Biochemist: An aspartate on one of the target's helices is surrounded by side chains from the starting nanobody. What are the two proteins?

The target, an ABM domain-containing protein from Verrucomicrobiota: MSQPAVSIHPYFKVHPGKLEAARALLPKFVEKTTSEPGCVFYEFTIHGDVVFCREAYTNAEGALAHLQNVGDILAEMLKLSDLIRLELHGPEQELEKLQGPLADLKPEWFVYETGLRK

The starting nanobody: QVQLVESGGGLVQAGGSLRLSCAASERSFGLYAMGWFRQAPGKEREFVAAISGSGSSTDYADSVKGRFTISRDNNKNTISLQMNSLKPEDTAVYYCAAVLFNLGTRSAESVQHWGQGTQVTVSS

Folding the sequences together gives this model.
Amino acid sequence: MSQPAVSIHPYFKVHPGKLEAARALLPKFVEKTTSEPGCVFYEFTIHGDVVFCREAYTNAEGALAHLQNVGDILAEMLKLSDLIRLELHGPEQELEKLQGPLADLKPEWFVYETGLRK
Amino acid sequence: QVQLVESGGGLVQAGGSLRLSCAASERSFGLYAMGWFRQAPGKEREFVAAISGSGSSTDYADSVKGRFTISRDNNKNTISLQMNSLKPEDTAVYYCAAVLFNLGTRSAESVQHWGQGTQVTVSS
């Protein structure tokens, strides 16, 4: 009986002329994330000049480990884009563990209400 | 929140060495580039050195290049500043600094969290 995942949803608005450089970072994010036992899925999608990530972790600890693991690549990405929105979704008790560590990122918090997991 | 505590300041003769340390309290330590700034009496706080979250990239003010070395230990959530060949001009309060994602590490305005400061005095 697994609990609902903790998911992260970043929206990177890529600076004019920087889309190809930003796209080149995405495989590096994926490669770095492959070793994380707490990662459930990790998928980039693109809409125009906005790069988005669908990413989920088993718990708050997995989410934090991911952000630490990819921090240098995140720094490179943020030289090429602005983080215009960040959402954190998950069970209340897991999100509470993240409020301190992630406060500087100013995320929008979405507390789990109900859902279906197969 | 990241809380930063410096240690290792003191009095040292010119030509001597000193090692500053800074301990961070948060598990999100790798999200921050870390650095050192310093402030002499009557002067503005100035950049000294910075190190990226992984430790793979470093940056130094011209006045300290070749004399100071910044390092970090992410297992212990600490950074250090090894200061060699100290000069009276290095006398200042040294502040540990955290900058989210290495964005603007040379600018005091970009710093999200400061330590309390530790005094370094270099006697001639």

Structural biologist: That is the target's Asp104, hydrogen-bonded to the binder's Tyr32 and His113. Numbering is sequential along each chain, without an antibody scheme. All structures and binding effects here are computed, and none is measured.

Biochemist: The binder's Asn102, in CDR3, grazes the target's Ala75. What does Asn102Tyr do?

Structural biologist: The predicted effect is negative, so the starting sequence remains the working design. No reliable pose emerges to explain why.

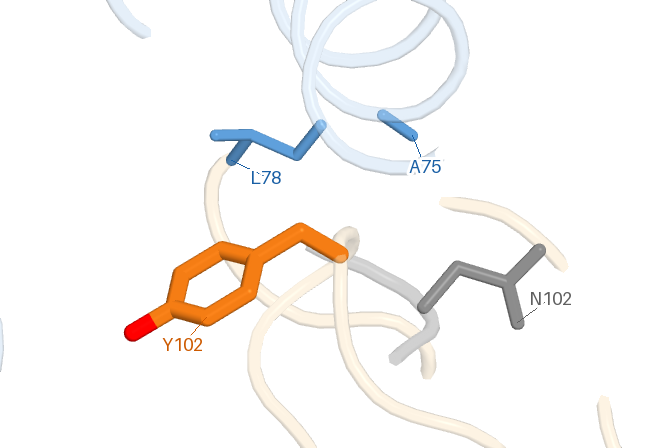
Asn102Tyr overlaid on the earlier pose, with the old side chain gray, the new one orange and target residues Ala75 and Leu78 blue. The close-ups each come from a single predicted structure, whose polar contacts are dashed; some don't hold up in repeat predictions, and the text doesn't count them.

Biochemist: And Ser28Ala/Asn102Tyr/Gln112Asn? Ser28 in CDR1 rests on the target's Pro101, and Gln112 in CDR3 on its Asp104.

Structural biologist: This variant is predicted to boost binding and becomes the working design. Tyr102 packs against the target's Ala75, while Ala28 and Asn112 make only glancing contacts. The tyrosine's effect apparently depends on its companions.

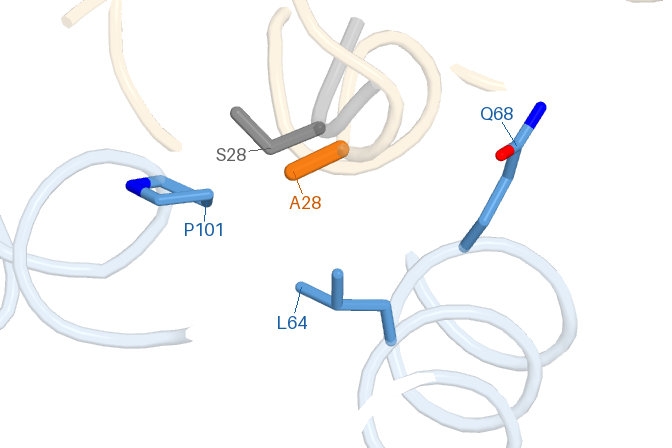
Ser28Ala with target residues Leu64, Gln68 and Pro101.

Biochemist: Phe101 in CDR3 sits among the target's Leu74, Ala75, Leu78 and Leu105. What about Phe101Val?

Structural biologist: It is expected to be a weaker binder, so phenylalanine stays. The pose is uncertain, but valine is probably too short for that hydrophobic patch.

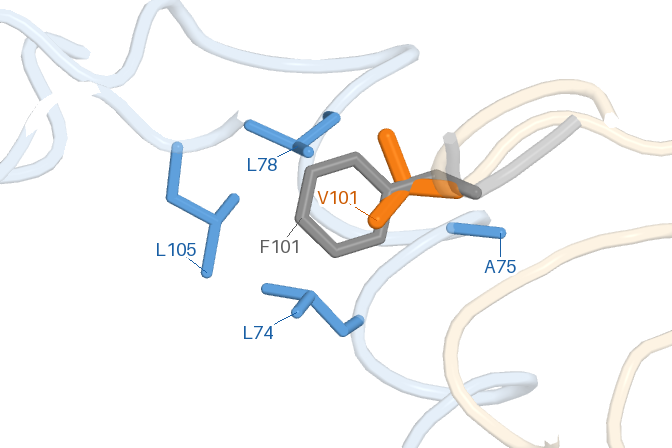
Phe101Val with target residues Leu74, Ala75, Leu78 and Leu105.

Biochemist: Its neighbour Leu100 lies against the target's Asp104 and Leu105. How does Leu100Trp fare?

Structural biologist: The predicted effect is strongly negative, and it is dropped. No dependable pose appears, perhaps because the indole is too bulky.

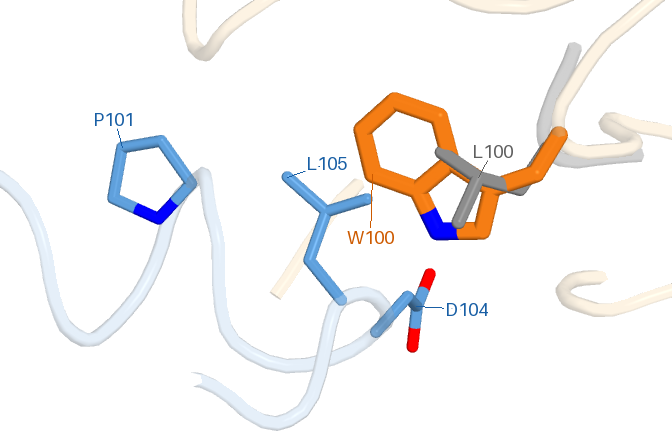
Leu100Trp overlaid on the earlier pose, with target residues Pro101, Asp104 and Leu105.

Biochemist: Thr105 in CDR3 has no lasting target contact. What does Thr105Glu do?

Structural biologist: It is predicted to boost binding and joins the working design. Glutamate makes no steady contact either, so the contacts leave this gain unexplained.

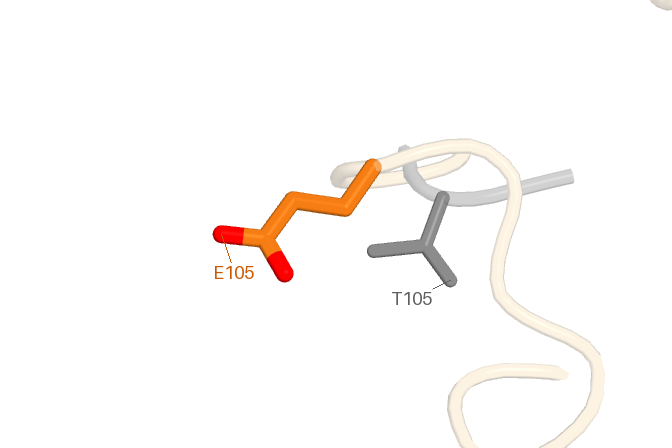
Thr105Glu, with no target residue close enough to draw.

Biochemist: What about Leu100His, replacing the leucine beside the target's Asp104 and Leu105?

Structural biologist: The predicted effect is neutral, so leucine stays. Histidine keeps both contacts, reaches the target's Leu102 and hydrogen-bonds to its Pro101 backbone. Losses elsewhere, including binder Arg27's backbone bond to target Gln68, may offset that.

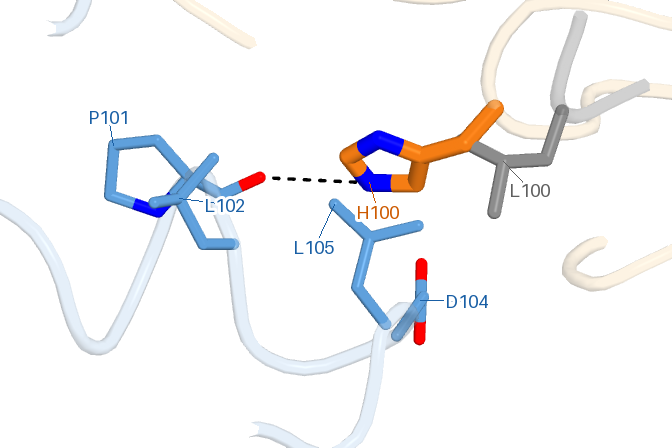
Leu100His with target residues Pro101, Leu102, Asp104 and Leu105.

Biochemist: Ser54 in CDR2 hydrogen-bonds to the target's Asp72, and the binder's Tyr102 now covers target Ala75, Leu78 and Lys79. And Ser54Thr/Tyr102Ser?

Structural biologist: The pair is predicted to diminish binding and is set aside. Thr54 keeps a side-chain bond to Asp72 but loses the backbone one, and Ser102 only brushes Ala75. Either loss could be responsible.

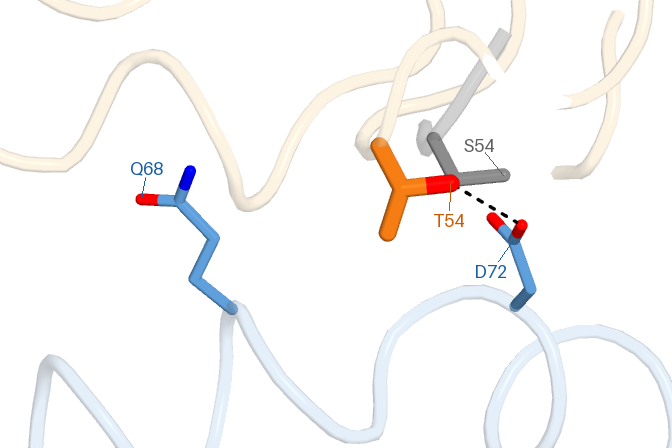
Ser54Thr with target residues Gln68 and Asp72.

Biochemist: Gly30 in CDR1 scarcely reaches the target's Gln68. What follows from Gly30Asp?

Structural biologist: The predicted effect is positive, and the substitution is kept. Aspartate lies against Gln68 and hydrogen-bonds to it, plausibly supplying a polar partner where glycine has no side chain. The binder's Asn112 also settles against target Asp104, though some other contacts lapse.

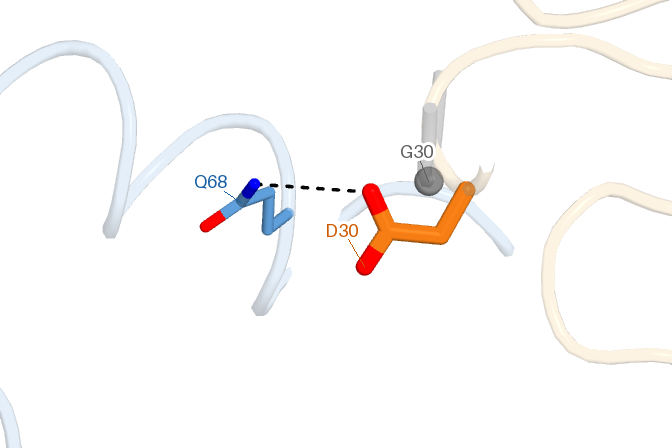
Gly30Asp with target residue Gln68.

Biochemist: And Val99Ser/Leu100Ile in CDR3? Val99 has no steady partner, while Leu100 still meets the target's Asp104 and Leu105.

Structural biologist: This is expected to be a stronger binder, and both carry forward. Ile100 keeps the same partners and Ser99 gains none. A better fit or loop shape is possible, but neither substitution can be credited alone.

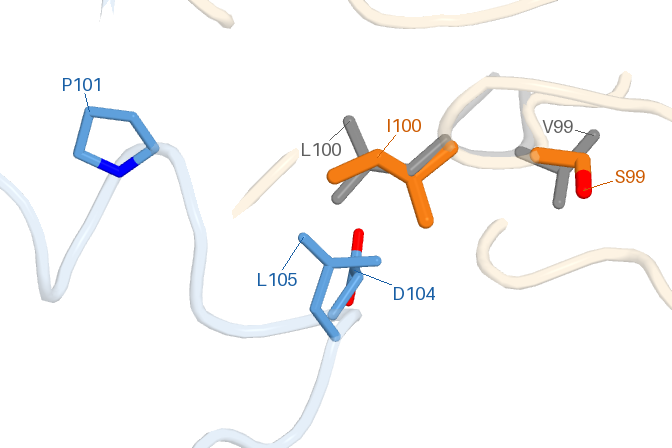
Val99Ser/Leu100Ile with target residues Pro101, Asp104 and Leu105.

Biochemist: In CDR2, Ser52 skims the target's Asp72 and Ser54 hydrogen-bonds to it. What about Ser52Leu/Ser54Asn?

Structural biologist: It is predicted to diminish binding sharply, so both serines stay. There is no trustworthy pose; larger side chains may crowd the carboxylate.

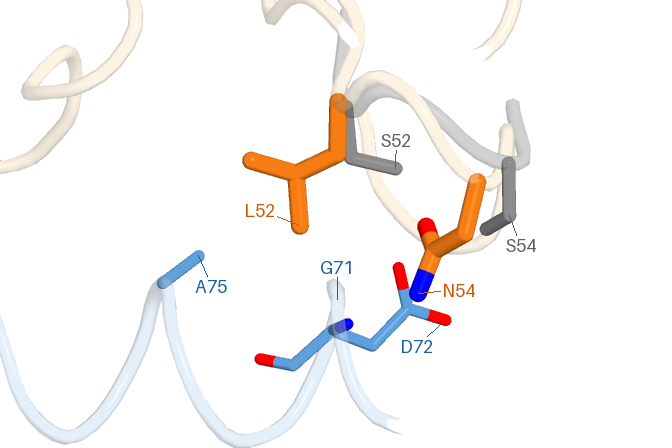
Ser52Leu/Ser54Asn overlaid on the earlier pose, with target residues Gly71, Asp72 and Ala75.

Biochemist: Leu31 in CDR1 leans on the target's Leu67 and Gln68. How does Leu31Asn fare?

Structural biologist: A far weaker binder is expected, and leucine stays. The variant cannot be placed reliably. A polar amide probably substitutes poorly for hydrophobic packing here.

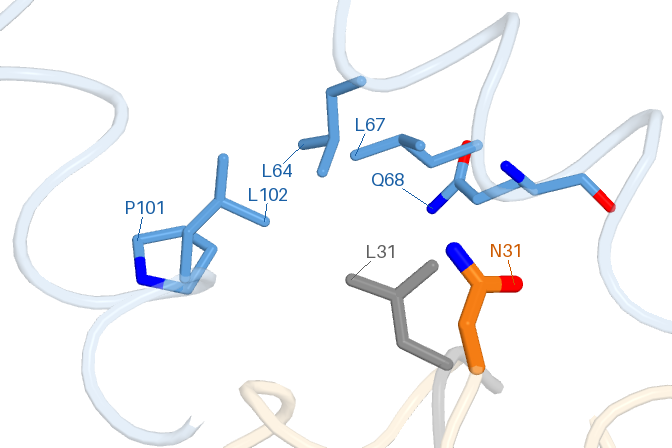
Leu31Asn overlaid on the earlier pose, with target residues including Leu64, Leu67 and Gln68.

Biochemist: And Arg27Gln/Phe101Leu? Arg27 in CDR1 now lacks a steady contact, and the binder's Phe101 touches target Leu67, Leu74, Leu78 and Leu105.

Structural biologist: The predicted effect is positive, giving a new working design. Gln27 has no steady partner, and Leu101 keeps all those leucines except Leu67. An aromatic ring seems unnecessary there, though either substitution could supply the gain.

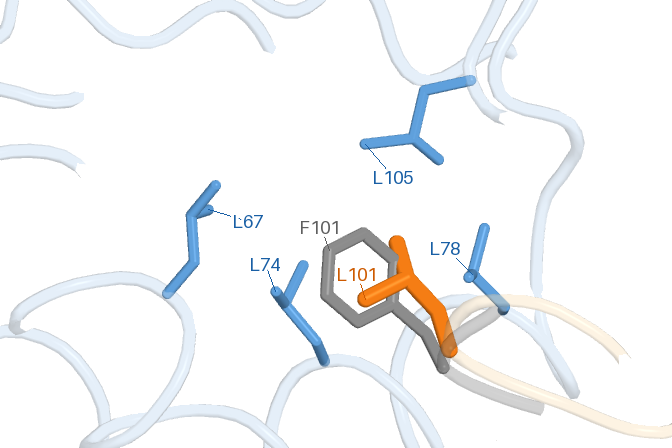
Phe101Leu with target residues Leu67, Leu74, Leu78 and Leu105.

Biochemist: Ile100Val shortens the side chain against the target's Asp104 and Leu105. What happens?

Structural biologist: It is predicted to diminish binding, so isoleucine remains. Valine touches the same residues but, being a carbon smaller, probably fills the space less well.

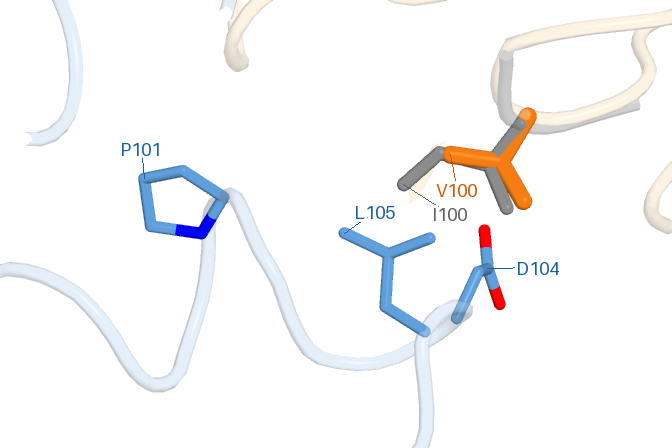
Ile100Val with target residues Pro101, Asp104 and Leu105.

Biochemist: What about Leu101Tyr/Tyr102Lys? The leucine occupies the target's leucine patch, and the tyrosine covers its Ala75, Leu78 and Lys79.

Structural biologist: The predicted effect is negative, and neither is kept. Tyr101 retains the patch, reaches target Gly71 and hydrogen-bonds to the target's Leu67 backbone, but Lys102 merely grazes Leu78. Lost packing at 102 may outweigh the new bond.

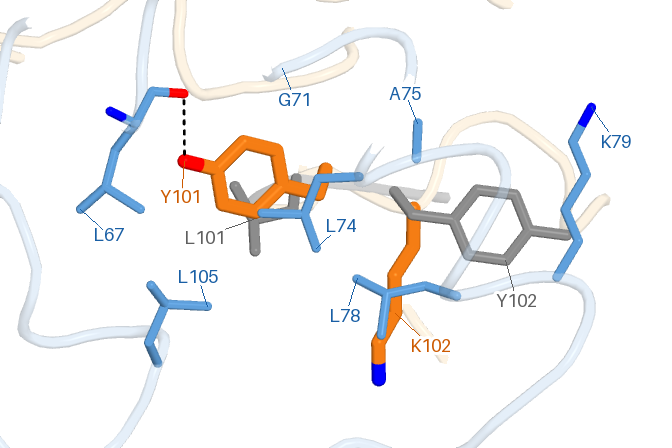
Leu101Tyr/Tyr102Lys with target residues including Leu67, Gly71, Leu78 and Lys79.

Biochemist: The binder's Tyr32, in CDR1, hydrogen-bonds to target Asp104, which its Asn112 also touches, and Ser54 bonds to target Asp72. And Tyr32Trp/Ser54Arg/Asn112Arg?

Structural biologist: That is expected to be a much weaker binder and is discarded. No convincing pose results. Although arginines could complement the aspartates, added bulk may disrupt the existing hydrogen bonds.

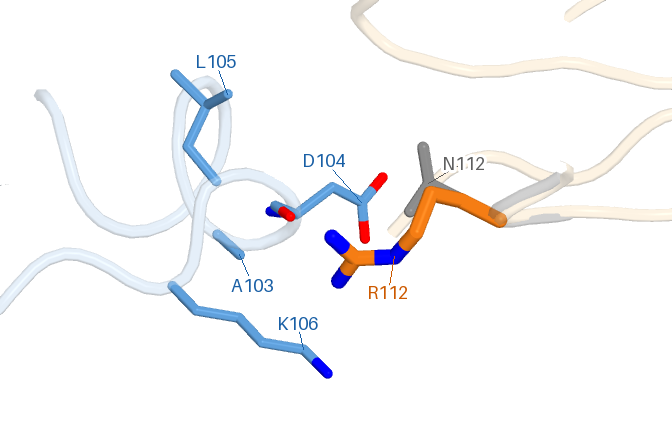
Asn112Arg overlaid on the earlier pose, with target residues Ala103, Asp104, Leu105 and Lys106.

Biochemist: And Asp30Pro/Tyr102Trp/Asn112Lys? Asp30 bonds to the target's Gln68, Tyr102 covers its Ala75, Leu78 and Lys79, and Asn112 meets its Asp104.

Structural biologist: The predicted effect is strongly negative, leaving the working design unchanged. Pro30 touches Gln68 without the hydrogen bond, Trp102 loses Ala75, and Lys112 has no steady contact. Any of these losses may contribute.

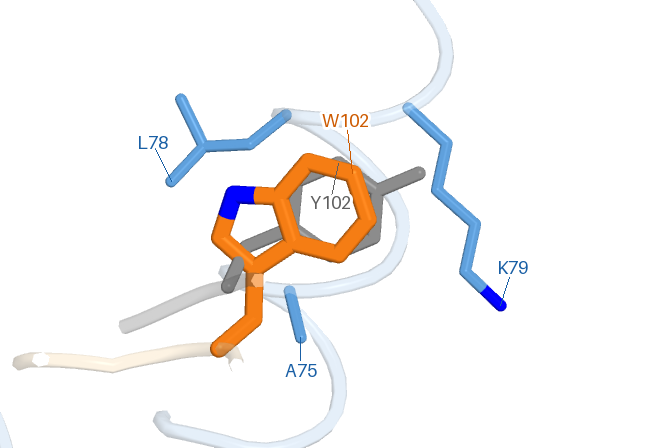
Tyr102Trp with target residues Ala75, Leu78 and Lys79.

Biochemist: Which design comes out best overall?

Structural biologist: The one carrying Arg27Gln/Ser28Ala/Gly30Asp/Val99Ser/Leu100Ile/Phe101Leu/Asn102Tyr/Thr105Glu/Gln112Asn. It is expected to be a far stronger binder than the start, with a confidently modelled interface.

Its sequence: QVQLVESGGGLVQAGGSLRLSCAASEQAFDLYAMGWFRQAPGKEREFVAAISGSGSSTDYADSVKGRFTISRDNNKNTISLQMNSLKPEDTAVYYCAASILYLGERSAESVNHWGQGTQVTVSS

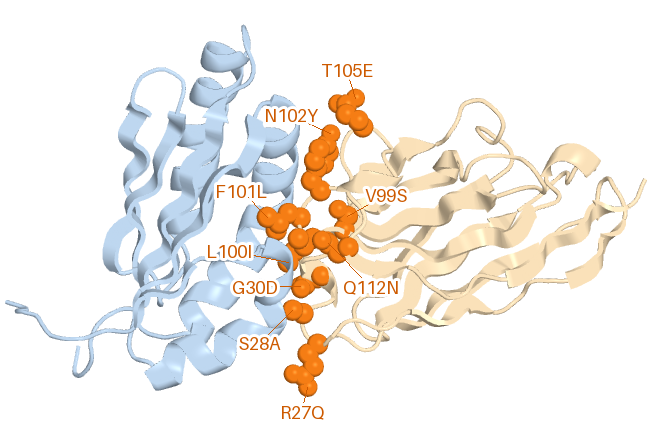
The final complex, with the target pale blue, the binder pale orange and side chains differing from the start as orange spheres.

Biochemist: So what does this target want from a binder?

Structural biologist: The predictions favor a hydrophobic centre with hydrogen bonds around it. The binder's Leu31 packs against target Leu67, and its Leu101 against target Leu74, Leu78 and Leu105. Binder position 100 suits a medium-sized side chain such as isoleucine, with histidine about as good as leucine. Tyrosine at 102 covers target Ala75, Leu78 and Lys79, though it is unfavorable as a lone change to the start.

Around that centre, the favored design pairs Asp30 with target Gln68, Ser54 and Ser56 with target Asp72, and Tyr32 and His113 with target Asp104.

In the binder, the predictions disfavor valine at 100 or 101, tryptophan at 100 and asparagine at 31. Larger residues at 52 and 54, replacements for Tyr102 and long positive side chains at 112 also look unfavorable, but that evidence comes only from combined substitutions.